Engineer: The target is a DUF4844 domain-containing protein from Duganella, and the binder is a nanobody. Each chain is numbered sequentially from its first residue.

Target sequence: MNYDPLVEVIDAPIEIDESTVTKLHILKMVEKFGSLPGENTAEEKQRLSTVLNDLLGRLIDGVQANPSKLWVLAEFQRSLCLVENEDTEGREHFGAELESIMDVLRIESSDGLLAAYLGGI
Starting nanobody: QVQLQESGGGLVQAGGSLRLSCAASGNTFSLYAYGWYRQAPGKEREFVAGIDSGGTFYADSVKGRFTISRDNAKNTVYLQMNSLKPEDTAVYYCAALDDDTSKVYWGQGTQVTVSS

Here is the predicted structure of the unmutated complex.
Amino acid sequence: MNYDPLVEVIDAPIEIDESTVTKLHILKMVEKFGSLPGENTAEEKQRLSTVLNDLLGRLIDGVQANPSKLWVLAEFQRSLCLVENEDTEGREHFGAELESIMDVLRIESSDGLLAAYLGGI
Amino acid sequence: QVQLQESGGGLVQAGGSLRLSCAASGNTFSLYAYGWYRQAPGKEREFVAGIDSGGTFYADSVKGRFTISRDNAKNTVYLQMNSLKPEDTAVYYCAALDDDTSKVYWGQGTQVTVSS
């Protein structure tokens, strides 16, 4: 299977200003996955937080030079590959965090990218 | 394994200045990013200022008046608050991000009261 969900993404410019980057830094500082249920939650929380914070670091470093929906979603894809085999609760919570990042960047839809990796959330 | 201790709060008249300190202790080697947050009575905790390897960041309401800085040798972060207003009255909390674990640590808070 060589299907790449990024081929379905319709690129668009995004407006990035100082407030946008500040909001990404704030998202990186916030404790994440605090409501994640289940056994061994601390290890899962740490693993998912590390993946998400690595993504936020890449967006912080590159989004001003690359103010494009496609560029952002390509960075999302790198992280989605690392979590696609997590359990249902982990994937749902990770998806919710990605939607928060999309809100900061004013991206209305992932054009099916999140669903392709997280199972139709 | 990490403890954060805020200090420097108190009562000050409007227009005055205060300097808050946040001393980190314990296993601090992985702490790279720090932030100050505040919570006024009946309101949600809000971001004030942050510092990481990329620089410093401020909420719009404090920009130009507050300055965050750190002394890595002392594992201490500071918030210099100038031109204080009654609306700056809140409990101020220090937070630190452990880059290795992505865990966020919080201090107990220090009260800042700005009288008109």
């Amino acid at each position: 299977m060589n299907y790449d969900p990024l081929v379905e993404v319709i690129d668009a410019p995004i407006e990035i200003d100082e407030s946008t980057v500040t909001k990404l830094h704030i998202l990186k500082m916030v404790e994440k996955f605090g409501s994640l249920p289940g056994e061994n939650t601390a290890e899962e929380k740490q693993r998912l937080s590390t993946v998400l914070n690595d993504l936020l670091g890449r967006l912080i470093d590159g989004v001003q030079a690359n103010p494009s929906k496609l560029w952002v979603l390509a960075e999302f894809q790198r992280s989605l590959c690392l979590v696609e085999n997590e359990d249902t609760e982990g994937r749902e919570h990770f998806g919710a965090e990605l939607e928060s990042i999309m809100d900061v960047l004013r991206i209305e839809s992932s054009d099916g990218l999140l669903a392709a990796y997280l199972g139709g959330i | 394994q990490v403890q954060l201790q805020e200090s420097g709060g108190g009562l000050v008249q409007a227009g005055g200045s205060l300097r808050l300190s946040c001393a980190a202790s314990g296993n601090t080697f992985s702490l790279y990013a720090y932030g100050w947050y505040r919570q006024a009575p009946g309101k949600e905790r809000e971001f004030v200022a942050g510092i990481d390897s990329g620089g410093t960041f401020y909420a719009d309401s404090v920009k130009g008046r507050f300055t965050i800085s750190r002394d890595n040798a002392k594992n201490t972060v500071y918030l210099q608050m100038n031109s204080l207003k009654p609306e700056d009255t809140a409990v101020y909390y220090c937070a630190a991000l452990d880059d290795d674990t992505s865990k966020v640590y919080w201090g107990q808070g220090t009260q800042v009261t700005v009288s008109s």

Analyst: All structures and effects here are computed from modelled interfaces; none is an experimental measurement.

Engineer: The first round makes two substitutions in CDR3, D100P and S102Q. What do the old residues do?

Analyst: D100 only grazes the target's T50. S102 sits against S49 and hydrogen-bonds to N53. With both changes the nanobody is predicted to bind more weakly, so the starting design remains the incumbent. Q102 keeps the S49 and N53 contacts and adds T50, while P100 lightly touches Q46. The contacts don't explain the drop; proline's stiffness in the loop is one possible cause.

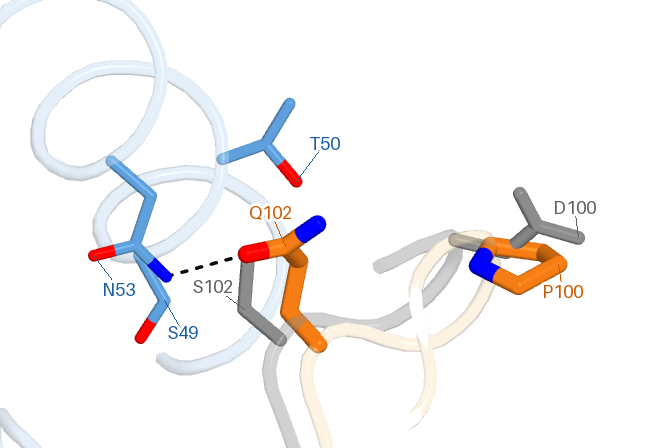
Close-up of S102Q and D100P with target residues S49, T50 and N53; the old side chain is gray, the new one orange and the target blue. Here and below, any dashes link polar atoms that lie close in one sampled model; the text counts only contacts that most of the models share.

Engineer: Next come F29I in CDR1 and K103L and V104F in CDR3.

Analyst: F29 and K103 have no lasting contact with the target, and V104 rests on E31. This trio ranks higher in the predictions and becomes the incumbent. F104 now spans M29, V30 and E31, L103 reaches Q46, and the side chain of Y37 hydrogen-bonds to the backbone of M29. I29 still touches nothing. The likely gain is the larger nonpolar surface at 103 and 104, though the round doesn't separate the three changes.

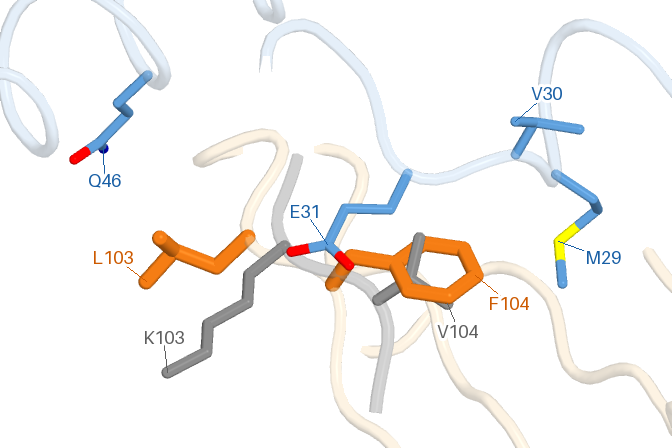
Close-up of V104F and K103L with target residues M29, V30, E31 and Q46.

Engineer: On that incumbent, S102N and L103I are both modest changes in CDR3. How do they fare?

Analyst: S102 touches S49 and T50 and hydrogen-bonds to N53; L103 lies against Q46. The double variant is less likely to bind, by the model, and is not carried forward. N102 hydrogen-bonds to both T50 and N53 but gives up its packing on S49, and I103 merely brushes Q46. Perhaps the extra hydrogen bond doesn't repay the lost packing.

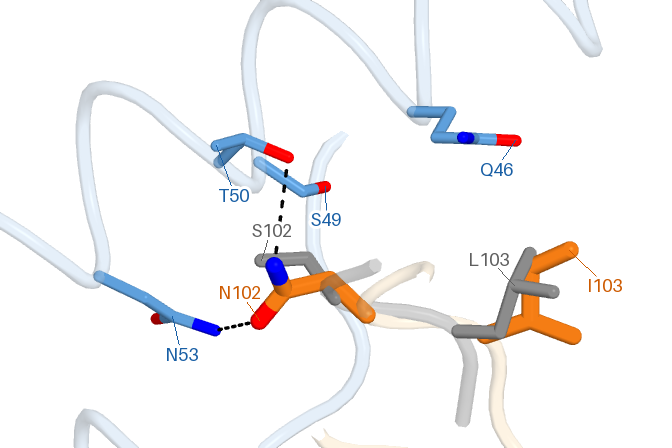
Close-up of S102N and L103I with target residues Q46, S49, T50 and N53.

Engineer: Then L97I and F104R, again in CDR3. One keeps a nonpolar side chain, the other swaps an aromatic ring for a positive charge.

Analyst: L97 contacts K28, and F104 covers M29, V30 and E31. Computed binding goes down, and the incumbent stays. R104 hydrogen-bonds to the backbone of M29 and V30 and still touches V30 and E31, but it also lies close to K32, another positive charge. I97 moves from K28 to M29, and D52 and F57 gain contact with M29. Repulsion between R104 and K32 may outweigh those new contacts.

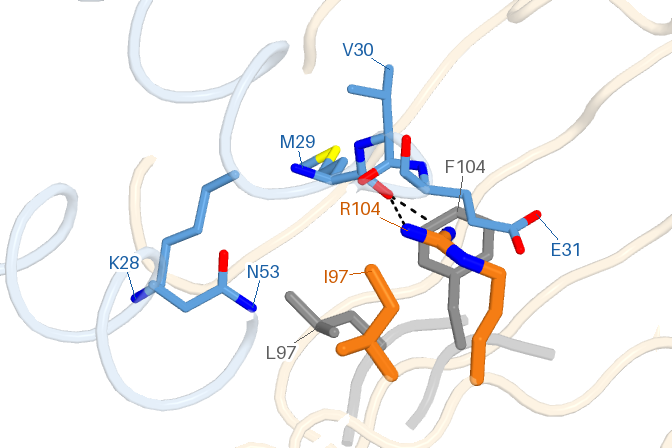
Close-up of F104R and L97I with target residues K28, M29, V30, E31 and N53.

Engineer: Now four substitutions: Y34N and G35A in CDR1, S102I and F104M in CDR3.

Analyst: Y34 and G35 both lightly touch M29. S102 and F104 have the roles already described. The set is predicted to be damaging, and the incumbent holds. N34 and A35 lose their touch on M29, I102 keeps the packing but not the hydrogen bond to N53, and M104 has only slight contact with M29 and E31. D52 and F57 do pick up M29. A plausible reason is that methionine, which has no aromatic ring, fills the space at 104 less well, but four changes came together.

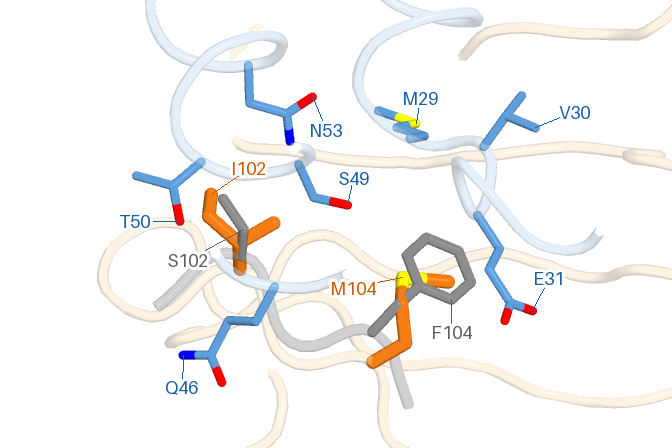
Close-up of S102I and F104M with target residues M29, V30, E31, Q46, S49, T50 and N53.

Engineer: What about two positive charges, Y34K in CDR1 and F57R in CDR2?

Analyst: Y34 grazes M29, while F57 sits against T22 and H25. The pair ranks far lower, so neither is kept. K34 loses its contact, yet R57 retains T22 and H25 and adds a hydrogen bond to H25. The contacts alone don't account for so large a fall. The added positive charge may be unwelcome on a surface that includes K28.

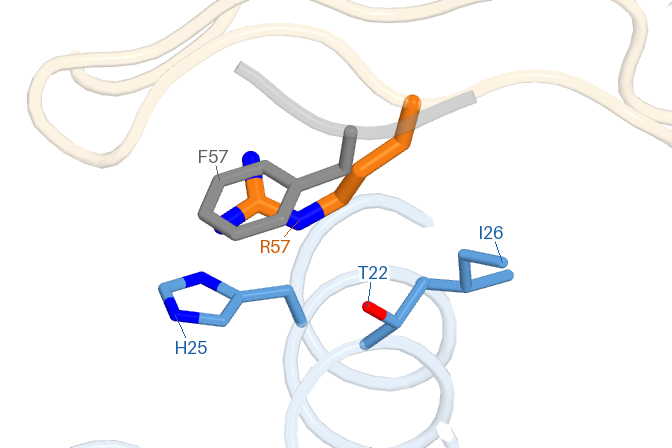
Close-up of F57R with target residues T22, H25 and I26.

Engineer: The following round combines G35F in CDR1, F57I and Y58D in CDR2, and T101L in CDR3.

Analyst: G35 barely meets M29, F57 holds T22 and H25, Y58 has no steady contact, and T101 skims Q46 and T50. The variant is much less likely to bind, by the model, and the incumbent is unchanged. The model can't settle on how this variant docks, so its new contacts can't be read. Bulk in place of glycine at 35 is one suspect among four.

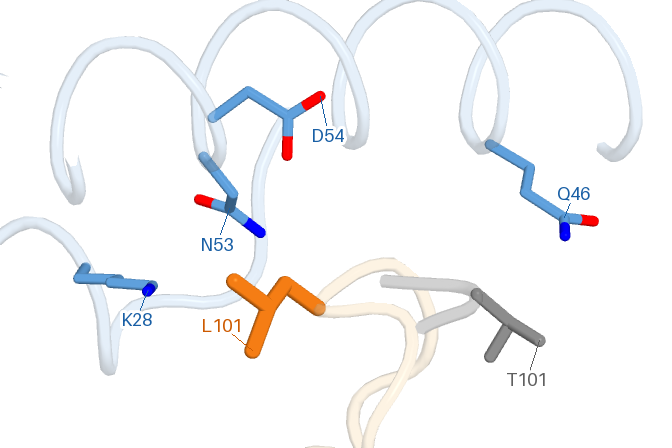
Close-up of T101L, laid onto the earlier design's pose, with target residues K28, Q46, N53 and D54.

Engineer: L103K and F104V return CDR3 to the starting residues at those two positions. What happens?

Analyst: L103 touches Q46, and F104 spans M29, V30 and E31. The reversal is predicted to bind more weakly, and the incumbent stands. K103 finds no stable partner, V104 has only faint contact with M29 and E31, and Y37 loses its hydrogen bond to the M29 backbone. This fits the idea that nonpolar bulk at 103 and 104 helps, as a pair at least.

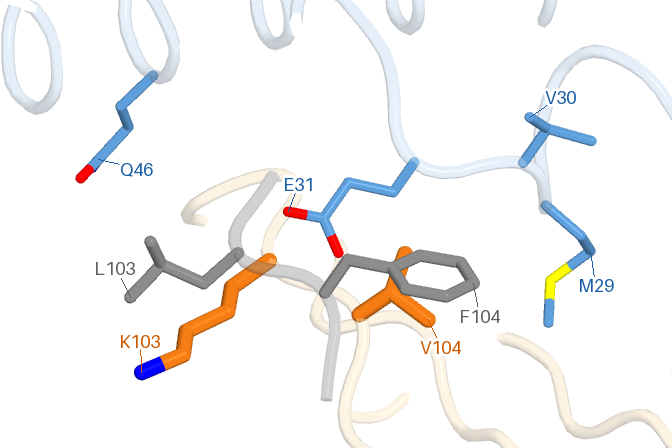
Close-up of F104V and L103K with target residues M29, V30, E31 and Q46.

Engineer: Y34K appears again, now with D99Y and S102T in CDR3.

Analyst: Y34 grazes M29, D99 forms a salt bridge with K28, and S102 has its packing and its hydrogen bond to N53. Computed binding goes down sharply, and the incumbent is retained. No reliable docked arrangement emerges, so the new contacts are unknown. Tyrosine has no negative charge to pair with K28, which may be part of the problem.

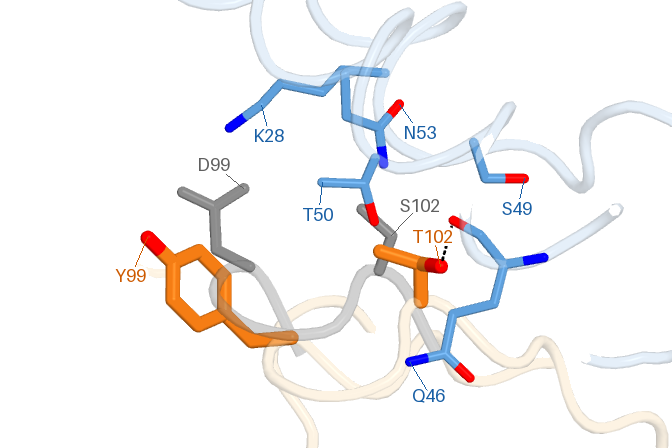
Close-up of S102T and D99Y with target residues K28, Q46, S49, T50 and N53.

Engineer: Next, two larger side chains: G35R in CDR1 and L97W in CDR3.

Analyst: G35 lies lightly by M29, and L97 packs against K28. This pair is predicted to be severely damaging, and the incumbent survives. Again the model gives no dependable placement to read contacts from. Both substitutions add bulk, and arginine adds charge as well, so crowding is a reasonable guess.

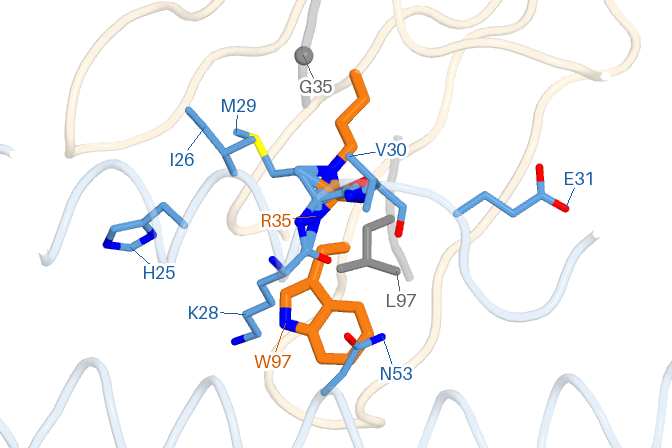
Close-up of L97W and G35R with target residues H25, I26, K28, M29, V30, E31 and N53.

Engineer: Then Y34L in CDR1 with D100T in CDR3.

Analyst: Y34 has its slight touch on M29, and D100 has no lasting contact. Together they are predicted to be advantageous, and the pair joins the incumbent. L34 touches M29 as lightly as tyrosine did, and T100 still contacts nothing. The listed contacts therefore don't explain the gain.

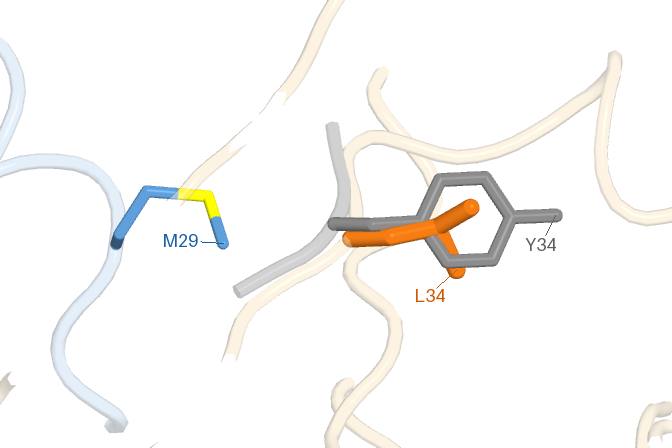
Close-up of Y34L with target residue M29.

Engineer: From there, A33N in CDR1, T56P and Y58S in CDR2, and A95I at the start of CDR3.

Analyst: A33 sits against M29, Y58 skims T22 and I26, and T56 and A95 have no steady contact. The four-part variant is predicted to bind more tightly and becomes the incumbent. N33 keeps M29, S58 keeps its light touches, and P56 still meets nothing. I95 now packs on M29, although L97 lets go of it. The added nonpolar contact from I95 is the clearest visible gain, but the round can't assign it the credit.

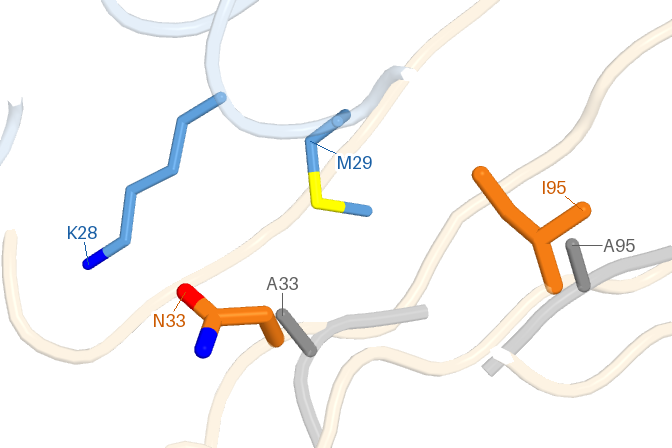
Close-up of A33N and A95I with target residues K28 and M29.

Engineer: D52G and F57Y in CDR2 come with D99E and T101S in CDR3. Two of these are close relatives of the old residue.

Analyst: D52 hydrogen-bonds to H25, F57 covers H25, I26 and M29, D99 pairs with K28, and the backbone of T101 hydrogen-bonds to Q46. The combination ranks lower, leaving the incumbent in place. G52 loses its contact, Y57 drops I26, and E99 preserves the salt bridge. S101 only brushes Q46 and T50, S102 trades its hydrogen bond to N53 for one to T50, and I95 leaves M29. Glycine has no side chain to replace the D52 hydrogen bond, a likely contributor.

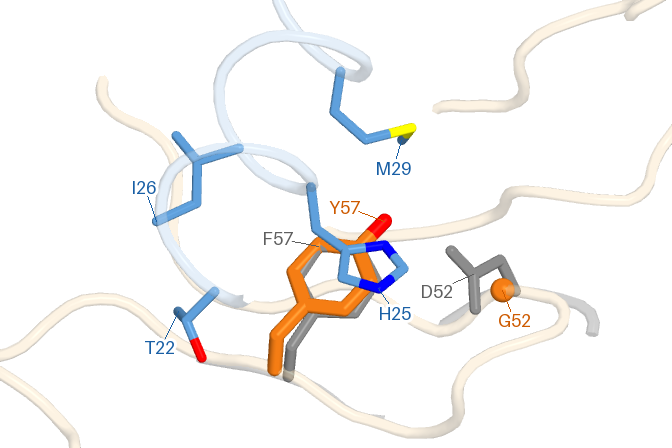
Close-up of F57Y and D52G with target residues T22, H25, I26 and M29.

Engineer: G35R comes back, this time with F104I.

Analyst: G35 has its faint contact with M29, and F104 spans M29, V30 and E31. The model rates binding as far less likely, and the incumbent remains. It offers no trustworthy pose, so the new contacts stay unknown. Arginine's size and charge at 35 may again be a burden, while isoleucine removes the aromatic ring at 104.

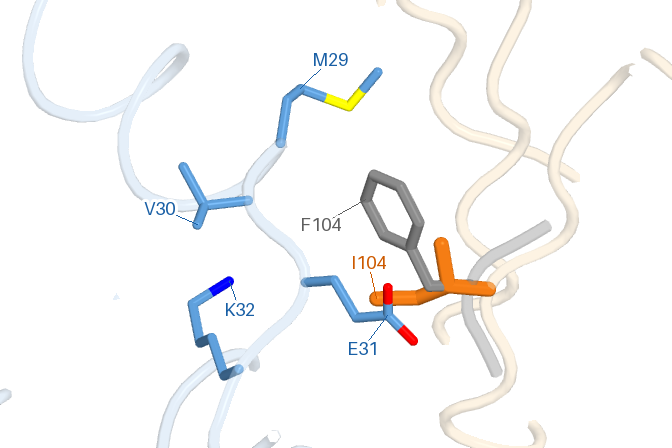
Close-up of F104I, laid onto the earlier design's pose, with target residues M29, V30, E31 and K32.

Engineer: Now N33E and L34Y in CDR1, with F57Q in CDR2. The first puts a negative charge near K28.

Analyst: N33 rests on M29, L34 grazes it, and F57 covers H25, I26 and M29. The trio is predicted to bind much more weakly, and the incumbent stays. E33 does form a salt bridge with K28 and keeps M29, and Y34 retains its light touch. Q57 hydrogen-bonds to T22 and reaches H25 but leaves I26 and M29. Elsewhere, I95 loses M29, L97 loses K28 and W106 loses its hydrogen bond to E31. A polar side chain at 57 probably suits the nonpolar I26 and M29 poorly.

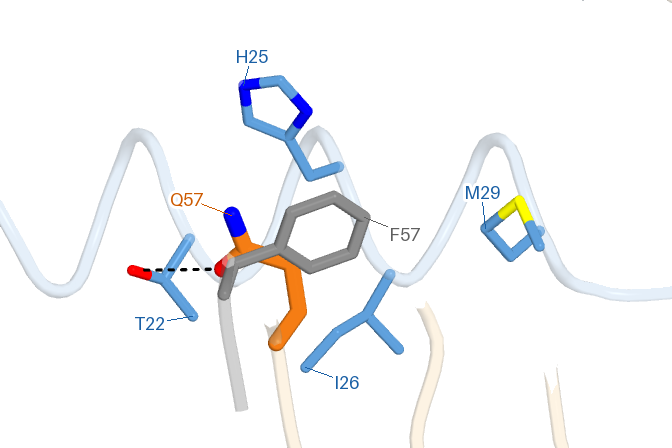
Close-up of F57Q with target residues T22, H25, I26 and M29.

Engineer: N33A, I95A, L103K and F104V restore four starting residues at once.

Analyst: N33 and I95 both sit on M29, L103 on Q46, and F104 on M29, V30 and E31. Computed binding goes down by a wide margin, so all four reversals are dropped. A33 and K103 keep only traces of contact, and A95 and V104 keep none that lasts. L97 regains M29, but W106 loses its bond to E31. Shrinking the nonpolar surface around M29 is the likely cost.

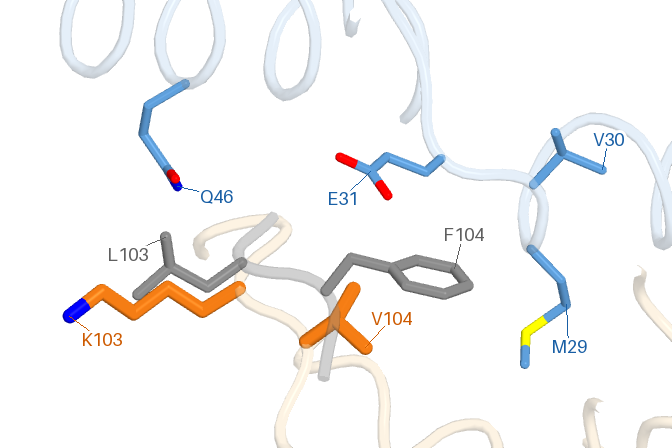
Close-up of F104V and L103K with target residues M29, V30, E31 and Q46.

Engineer: Then F57T in CDR2 and D99R in CDR3, the latter a reversal of charge.

Analyst: F57 covers H25, I26 and M29, and D99 forms the salt bridge with K28. The pair is far less likely to bind, by the model, and the incumbent holds. T57 touches only T22, and R99 has no stable contact. L97 also leaves K28, and the T101 backbone bond to Q46 disappears. Arginine would be expected to repel K28 where aspartate attracts it.

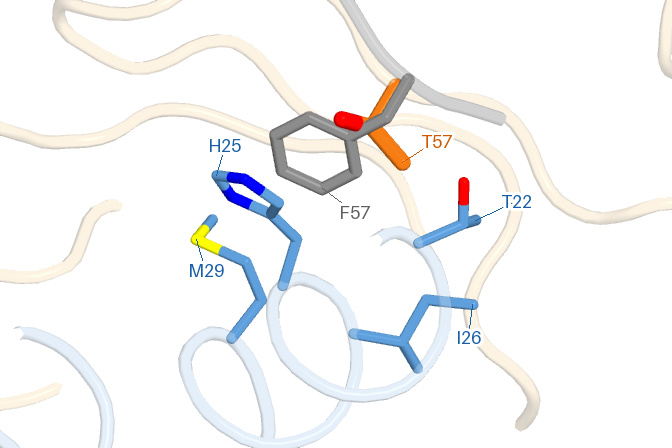
Close-up of F57T with target residues T22, H25, I26 and M29.

Engineer: Finally, S58Y in CDR2 with L97V, S102A and F104G in CDR3.

Analyst: S58 skims T22 and I26, L97 lies on K28, S102 packs on S49 and T50 and bonds to N53, and F104 spans M29 to E31. The set ranks far lower, and the incumbent is unchanged. Y58 keeps only T22, V97 shifts to M29, A102 loses the hydrogen bond, and G104 touches nothing steadily. N33 and I95 also leave M29, and T101 loses its bond to Q46. Removing the whole side chain at 104 probably matters, though four changes are mixed here.

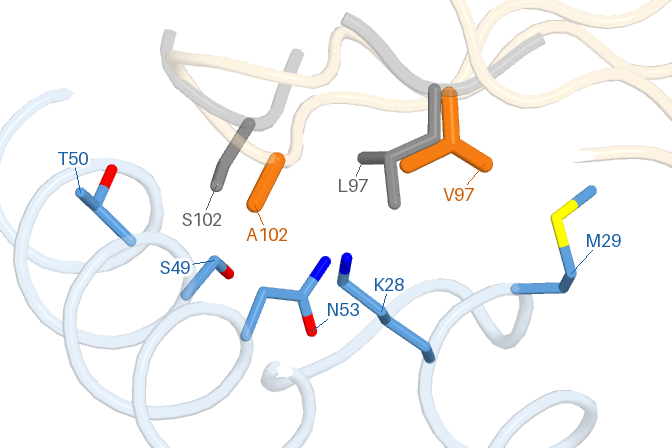
Close-up of S102A and L97V with target residues K28, M29, S49, T50 and N53.

Engineer: Which design stands at the end, and what does this target want from a binder?

Analyst: The best is the incumbent set by the round with A33N, T56P, Y58S and A95I. It also carries F29I, Y34L, D100T, K103L and V104F, and it is predicted to bind far more tightly than the start.

Final nanobody: QVQLQESGGGLVQAGGSLRLSCAASGNTISLYNLGWYRQAPGKEREFVAGIDSGGPFSADSVKGRFTISRDNAKNTVYLQMNSLKPEDTAVYYCIALDDTTSLFYWGQGTQVTVSS

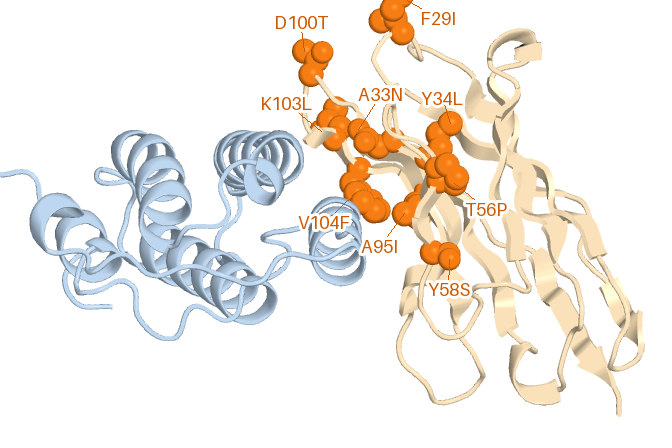
The whole final complex, with the target pale blue, the binder pale orange and the side chains that differ from the start shown as orange spheres.

Analyst: The predictions favor a nonpolar patch around the target's M29. Position 104 wants phenylalanine: arginine, methionine, valine, isoleucine and glycine all appear in lower-ranked variants. Position 57 also favors phenylalanine, with tyrosine keeping more of its contacts than threonine or glutamine. I95 and L103 add nonpolar contact with M29 and Q46, and L97 does best left as leucine.

Around that patch, polar groups have specific jobs. D99 offers a negative charge to K28, D52 hydrogen-bonds to H25, and the small, polar S102 fits between S49, T50 and N53. Every replacement tried at 102 ranks lower, even glutamine, which keeps those contacts.

The predictions advise against replacing G35, especially with something large, and against positive charge at 34, 57, 99 or 104. An extra hydrogen bond or salt bridge is no guarantee either, as N102, R57 and E33 show. Because every round changes several residues at once, these are leanings for each position, not isolated effects.